# Shaping a nanobody against a DNA polymerase beta subunit

The starting design was a 113-residue nanobody, modelled against DNA polymerase subunit beta from the TACK group. Nothing was measured in a laboratory: all structures and outcomes were computed. Numbering runs sequentially along each chain, without an antibody scheme.

Target: MQRNIPEKIIKTIERLISELSKKYKIKEVYLFGSYAKGVWIKTSDIDLVVVSDDFEGIDFMTRLDIINRIIWEKRIRPFIEVIPLTPKELEEKKKYSAVIMDAKKYWIRIL

Starting nanobody: QVQLVESGGGLVQPGRSLRLSCAASGYTSRIFLVAWYRQAPGKQRELVASIDMLDRTKYADSVKGRFTISRDNGKNTVYLQMNSLKPEDTAVYYCNVVGSDYWGQGTQVTVSS

Modelled complex:
Amino acid sequence: MQRNIPEKIIKTIERLISELSKKYKIKEVYLFGSYAKGVWIKTSDIDLVVVSDDFEGIDFMTRLDIINRIIWEKRIRPFIEVIPLTPKELEEKKKYSAVIMDAKKYWIRIL
Amino acid sequence: QVQLVESGGGLVQPGRSLRLSCAASGYTSRIFLVAWYRQAPGKQRELVASIDMLDRTKYADSVKGRFTISRDNGKNTVYLQMNSLKPEDTAVYYCNVVGSDYWGQGTQVTVSS
């Protein structure tokens, strides 16, 4: 399986994590989807799970709105699809979410 | 899959220092969370130190203040500087990306008088 992730993609991920770290204490980050599987194409989205205790008390859609606004304002491209979870939510999704149960078999931990 | 190769182990006296190196065979990427582990005879492999793409580091309590993990992005190499070595640090040391089941041969560190 080829996991040679392009430098542009690595830099894009680094930029987002750096910007998010200004607002949140980020505990874990996982890369999944086509880039983690080695089956990406030029138009593939970047898929991340971002874990922080600081998401506690913030509903999921609000987390997405904040993160997507940062992506838009900082012109972070290509687009990154973020699943923003607390540690407790991640552990629950590992048991019950088909997406996370599949992704954890191959995902790359980057933080 | 990423393959990492360990080097730099040896036999040293207590109180001395060693620097271990962890280099990728072929292509490497700084995106990976990389960790050093160690395994002494008859014991389970344990995490020693880790470094992520933001250069954030974590250490086992037993090595804090004595060991330093670092990265040389120009050479795509991760290091473990081990100072003030003790006999209890004797083990085979491994580096790996966190979550990988593929392990290299490791590098032996022996601390003895």
């Amino acid at each position: 399986m080829q996991r040679n992730i392009p430098e542009k993609i690595i830099k894009t991920i680094e930029r987002l994590i750096s910007e998010l770290s200004k607002k949140y204490k980020i505990k874990e980050v996982y890369l999944f989807g086509s880039y983690a599987k080695g089956v990406w194409i030029k138009t593939s989205d970047i898929d991340l799970v971002v874990v922080s205790d600081d998401f506690e008390g913030i509903d999921f859609m609000t987390r997405l709105d904040i993160i997507n606004r940062i992506i838009w304002e900082k012109r972070i491209r290509p687009f990154i699809e973020v699943i923003p979870l607390t540690p407790k939510e991640l552990e629950e999704k590992k048991k019950y979410s088909a997406v996370i149960m599949d992704a954890k078999k191959y995902w790359i931990r980057i933080l | 899959q990423v393959q990492l190769v360990e080097s730099g182990g040896g036999l040293v006296q207590p109180g001395r220092s060693l620097r271990l190196s962890c280099a990728a065979s072929g292509y490497t990427s700084r995106i990976f969370l990389v960790a050093w582990y160690r395994q002494a005879p008859g014991k389970q492999r344990e995490l020693v130190a880790s470094i992520d793409m933001l250069d954030r580091t974590k250490y086992a309590d037993s090595v804090k203040g004595r060991f330093t993990i670092s990265r040389d992005n120009g050479k795509n190499t991760v290091y473990l500087q081990m100072n003030s070595l003790k006999p209890e640090d004797t083990a085979v040391y491994y580096c790996n990306v966190v979550g990988s089941d593929y392990w290299g041969q490791g590098t032996q560190v022996t601390v003895s008088s």

The binder lay across a target helix and a neighboring strand. In CDR1, Y27 rested on target N4, and R30 formed salt bridges with the helix's E7 and E14. I31 nestled against target I5, I10 and I110, F32 covered target I108, and L33 paired its backbone with that of target R109. In CDR2, M53 reached target I13, E14, I110 and L111, L54 met target I17, and D52 and R56 flanked target L111.

Each candidate was made from, and compared with, the best design so far, called the parent.

## R30→P and L54→F

For R30→P with L54→F, predicted binding was far lower. No reliable pose emerged. Proline could not supply arginine's salt bridges to target E7 and E14, and phenylalanine brought a bulky ring where leucine had met target I17. Either could have been responsible.

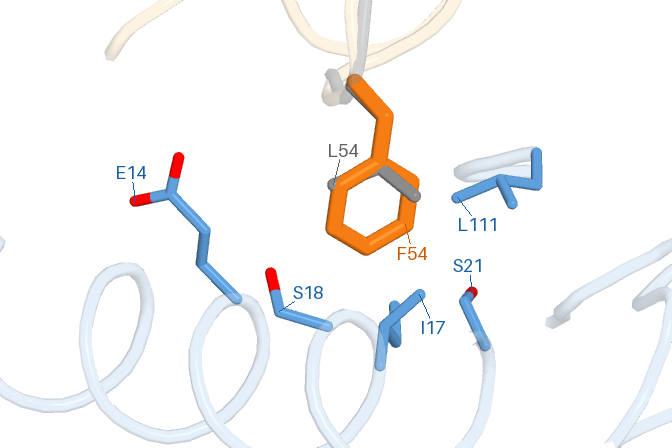
L54→F overlaid on the parent's pose near target E14, I17 and L111, with the old side chain gray, the new one orange and target residues blue. Throughout, dashed lines are the polar contacts of just the one model drawn; the text goes by what most predictions agree on, which may be fewer bonds.

## F32→Y and L33→E

F32→Y with L33→E, compared with the parent, was predicted to reduce affinity sharply. The binder's placement became uncertain. Both positions had lain along the target strand, at I108 and R109. Glutamate might seem a natural partner for that arginine, but no dependable pairing appeared.

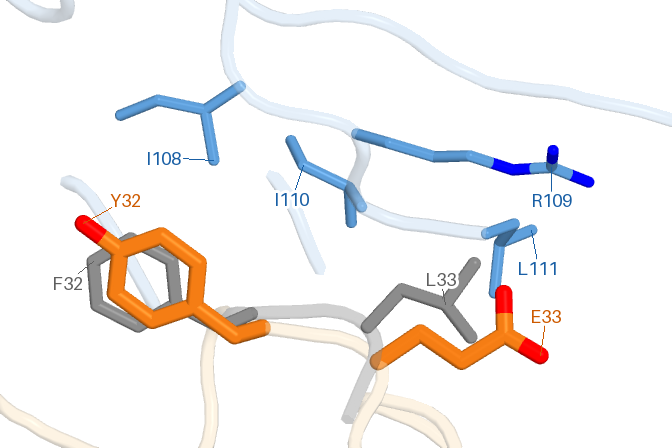
F32→Y and L33→E beside target I108 through L111.

## I31→Y

In the calculations, I31→Y appeared to compromise binding severely. The complex could not be modelled with confidence. Isoleucine had fitted among target I5, I10 and I110, a greasy recess probably too tight for a large ring with a polar tip.

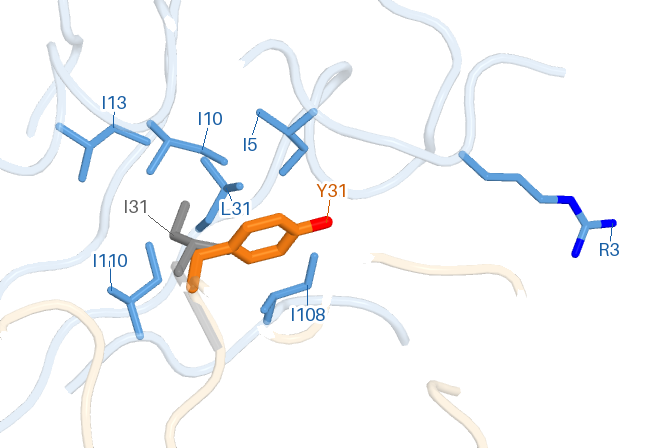
I31→Y among target I5, I10, I13 and I110.

## L54→M

Our calculations indicated that L54→M favored complex formation. The residue's packing moved from target I17 to E14, while binder R56 lost contact with target L111. Unbranched, flexible methionine may have followed the helix surface more easily than leucine. This candidate became the parent.

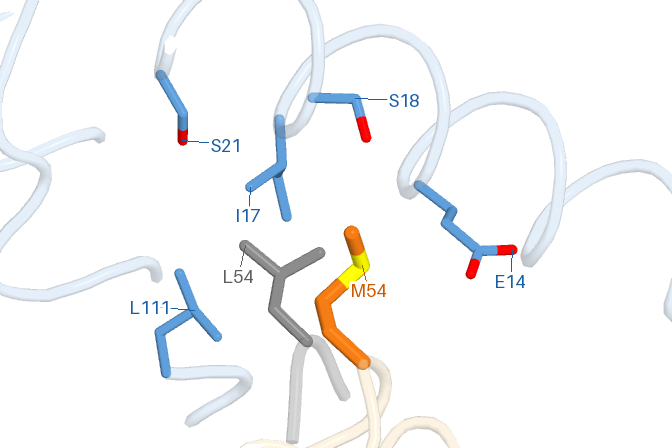
L54→M near target E14, I17, S18 and L111.

## G99→D

When G99→D modified CDR3, predicted affinity fell. Neither residue made lasting contact with the target, although binder Y27 left target N4. The contacts offered little explanation, and losing glycine's backbone freedom may have acted indirectly.

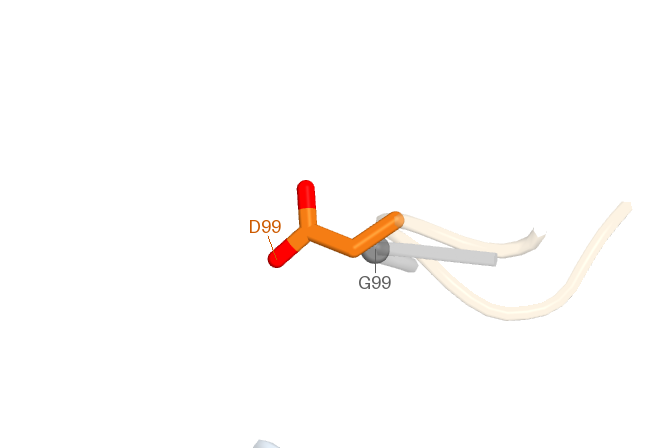
G99→D, with no target residue close enough to be drawn.

## F32→I and D52→S

Under F32→I and D52→S, expected affinity went down steeply. No trustworthy pose remained. The pair removed the aromatic ring over target I108 and the carboxylate beside target L111, and their effects could not be separated.

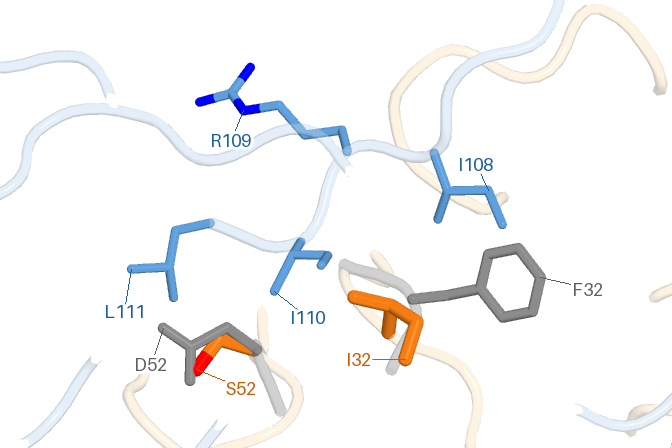
F32→I and D52→S overlaid on the parent's pose along target I108 through L111.

## S29→L and F32→Y

For S29→L with F32→Y, predicted binding was about steady. Serine had grazed target I10, whereas leucine found no stable partner. Tyrosine covered target I108 as phenylalanine had. Binder M53 gained a backbone hydrogen bond with target I110 and R56 returned to target L111, but Y27 left target N4.

The parent was retained. Since tyrosine could be accommodated here, L33→E became the likelier cause of the earlier loss with F32→Y.

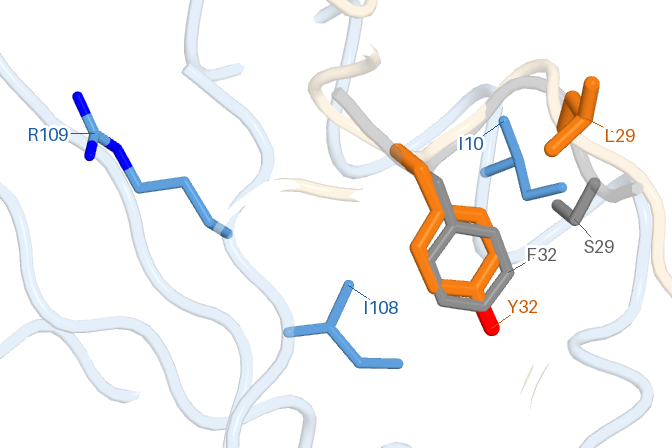
S29→L and F32→Y near target I10, I108 and R109.

## R30→P

R30→P alone was predicted to reduce affinity greatly relative to the parent. The binder no longer had a well-defined placement. Arginine had bridged target E7 and E14 while lying against I10. Proline lacks both the charge and the reach, and it also constrains the backbone. This mutation could thus account for the first candidate's result, leaving the effect of L54→F unknown.

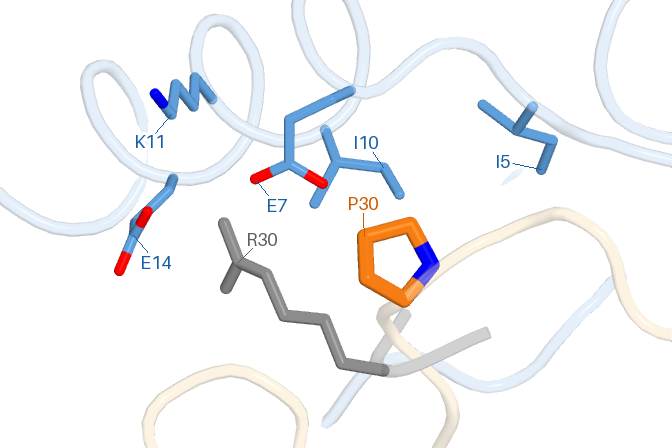
R30→P overlaid on the parent's pose near target E7, I10 and E14.

## D55→G and G99→D

As modelled, D55→G with G99→D appeared to compromise binding heavily. Position 55 had no regular target contact before or after, and D99 only brushed target Y30 and R109. The pose shifted, with binder F32 taking over I31's contacts with target I5, I10 and I110. Mutations at the margins had apparently disturbed the center of the interface.

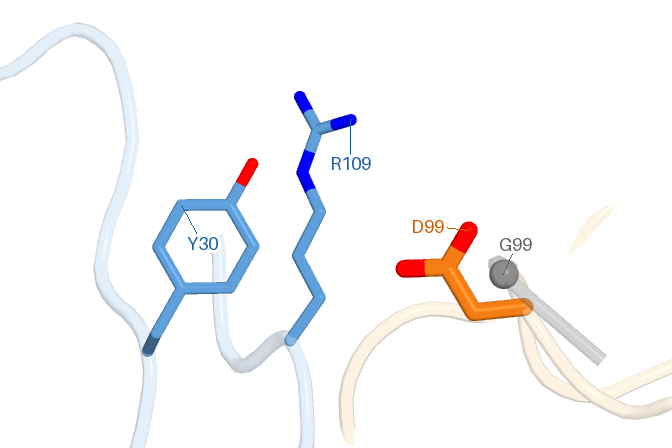
G99→D near target Y30 and R109.

## I31→L

Our calculations indicated that I31→L disfavored complex formation. Leucine kept the contact with target I110 but lost I5 and I10, although binder R56 regained target L111. These side chains are isomers, so the recess seemed to discriminate by shape, preferring isoleucine's branch close to the backbone.

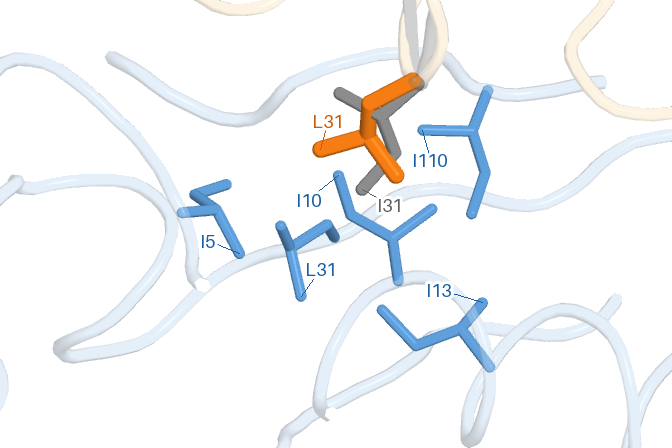
I31→L among target I5, I10 and I110.

## Y27→L and D52→F

With Y27→L and D52→F in place, predicted affinity fell a long way. No convincing pose was found. The pair took away the ring on target N4 and put a much larger residue beside target L111. Crowding there was plausible, but neither mutation was tested alone.

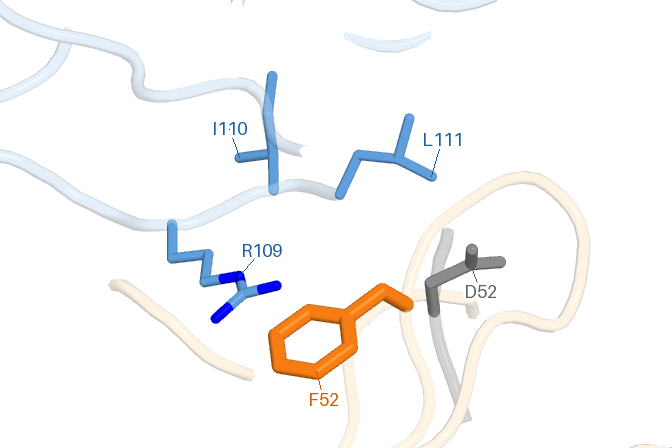
D52→F beside target R109, I110 and L111.

## S29→L

Under S29→L alone, computed affinity went up. Leucine made no persistent target contact, whereas serine had brushed I10, but the pose shifted. Binder R30 and I31 gained packing against target E14, and I31 also reached target I13. Meanwhile, Y27 left target N4, I31 left target I5 and M53 left target I13.

The benefit was presumably indirect, perhaps through the seating of CDR1. The earlier neutral pairing suggested that F32→Y had offset it in that background. The new parent carried S29→L and L54→M.

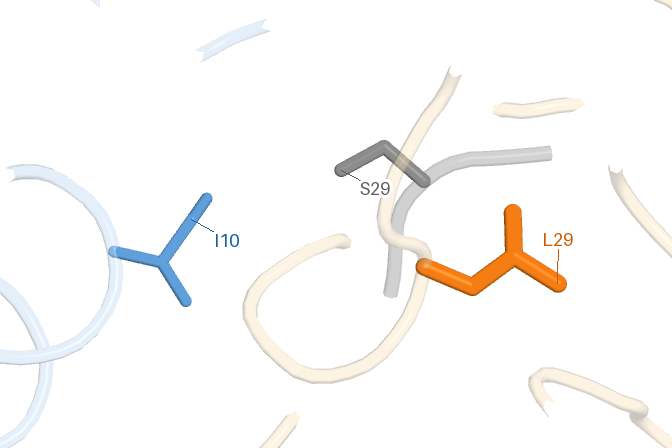
S29→L near target I10.

## Y27→F

For Y27→F, predicted binding was lower. In the shifted parent, tyrosine rested on target R3. Phenylalanine only skimmed target R3 and N4, and binder F32 lost target I5. The hydroxyl may have helped hold the ring against this polar loop, although it showed no hydrogen bond of its own.

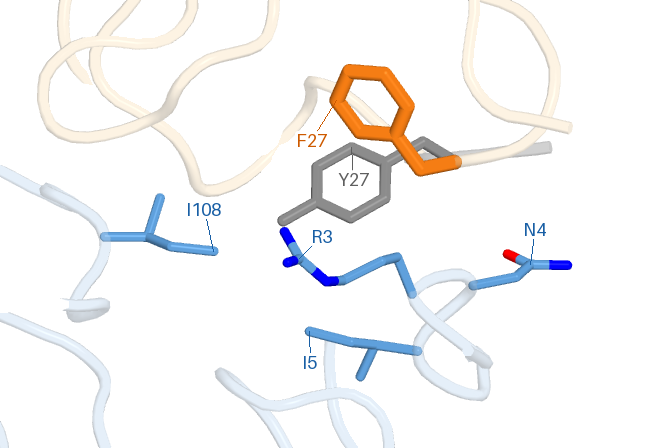
Y27→F near target R3, N4 and I5.

## G99→D in the S29→L background

G99→D, compared with this parent, was predicted to reduce affinity substantially. Glycine had lightly touched target Y106, W107 and I108, whereas aspartate formed a salt bridge with target R109. Binder M53 and M54 gained target I13 and I17, respectively, but R30 lost its packing on target E14, and I31 lost target I10 and I13. The new ion pair apparently did not repay the disturbance to CDR1.

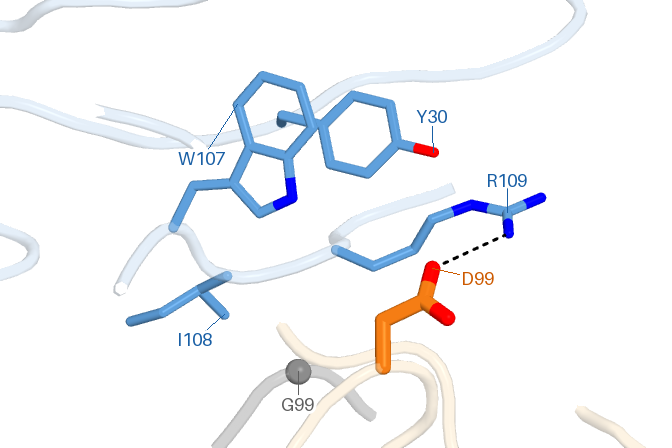
G99→D near target Y30, W107, I108 and R109.

## F32→Y and M53→L

In the models, F32→Y with M53→L appeared to boost binding. F32 had spread over target I5, L31, I108 and I110, while tyrosine settled on I108 alone. L53 gave up methionine's contacts with target I17 and L111, kept E14 and I110, and added a backbone hydrogen bond with I110.

Binder I31 returned to target I5 while leaving I13 and E14. M54 took up packing on target E14 as R30 relinquished it, and Y27 gained a backbone hydrogen bond to target N4. Better backbone alignment may explain the gain, though neither mutation could be credited alone. Both were carried forward.

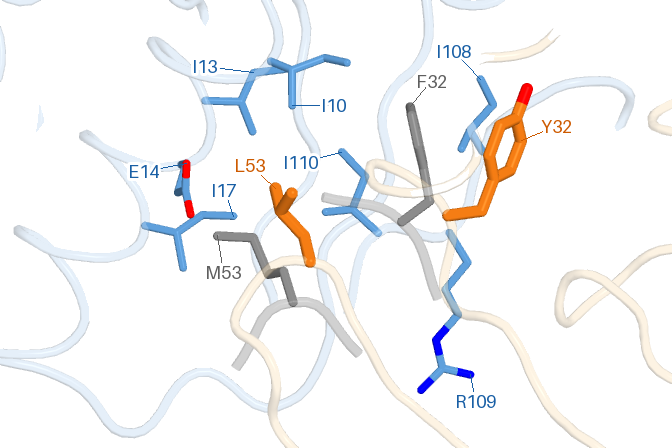
F32→Y and M53→L near target E14, I17, I108 and I110.

## R30→H

Our calculations indicated that R30→H disfavored complex formation. A hydrogen bond to target E14 replaced the salt bridges with E7 and E14 and the packing on I10. Binder Y27 also lost its bond to target N4. Shorter and mostly uncharged, histidine probably could not serve both glutamates.

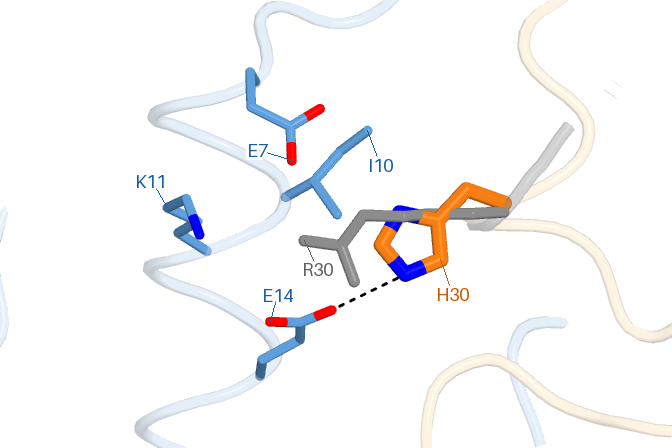
R30→H near target E7, I10 and E14.

## T28→Y and Y32→L

Once T28→Y and Y32→L were introduced, expected affinity fell sharply. Y28 kept threonine's backbone hydrogen bond to target N4 and its contact with I10, and added packing on N4 and I5. L32, however, made only glancing contact with target I108 and R109. Binder L53 lost its packing on target I110, and R56 lost a hydrogen bond to the backbone of target I26. The contacts pointed toward loss of the ring at position 32, but Y28 may have contributed.

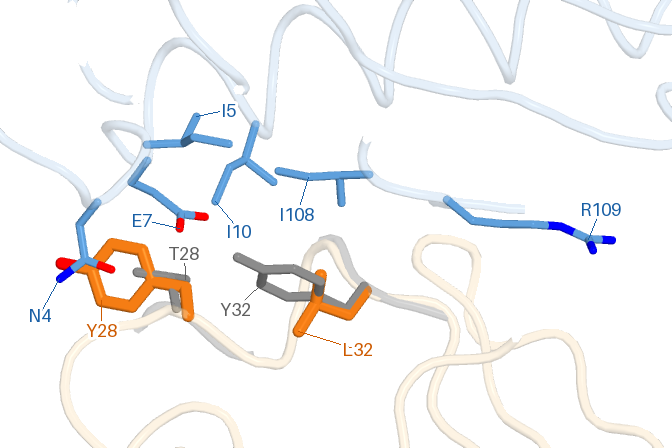
T28→Y and Y32→L near target N4, I5, I10 and I108.

## The resulting design

The best design carried S29→L, F32→Y, M53→L and L54→M. It was predicted to bind far better than the start, and its interface was modelled with confidence.

Final nanobody: QVQLVESGGGLVQPGRSLRLSCAASGYTLRIYLVAWYRQAPGKQRELVASIDLMDRTKYADSVKGRFTISRDNGKNTVYLQMNSLKPEDTAVYYCNVVGSDYWGQGTQVTVSS

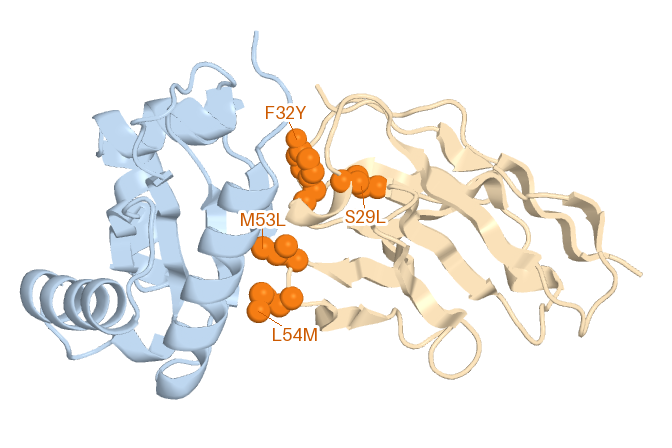
The final complex, with the target pale blue, the binder pale orange and the side chains that differ from the start as orange spheres.

## What the target wanted from a binder

The predictions favored an interface led by CDR1. Position 30 called for arginine, long and positive enough to span target E7 and E14. Position 31 called for isoleucine among target I5, I10 and I110. An aromatic ring at 32 covered target I108, while tyrosine at 27 and leucine at 29 appeared to help seat the loop.

In CDR2, the favored design placed leucine at 53 against target E14 and I110, and flexible methionine at 54 across target E14, I17, S18 and L111. Backbone hydrogen bonds completed the fit, linking binder residues 26 through 28 to target N4, L33 to target R109, and L53 to target I110.

The predictions argued against proline or histidine at 30, tyrosine or leucine at 31, phenylalanine at 27, and aspartate at 99, even when it formed a salt bridge. Glutamate at 33, aliphatic residues at 32 and replacements of D52 also fared poorly, though they were tested only alongside other mutations.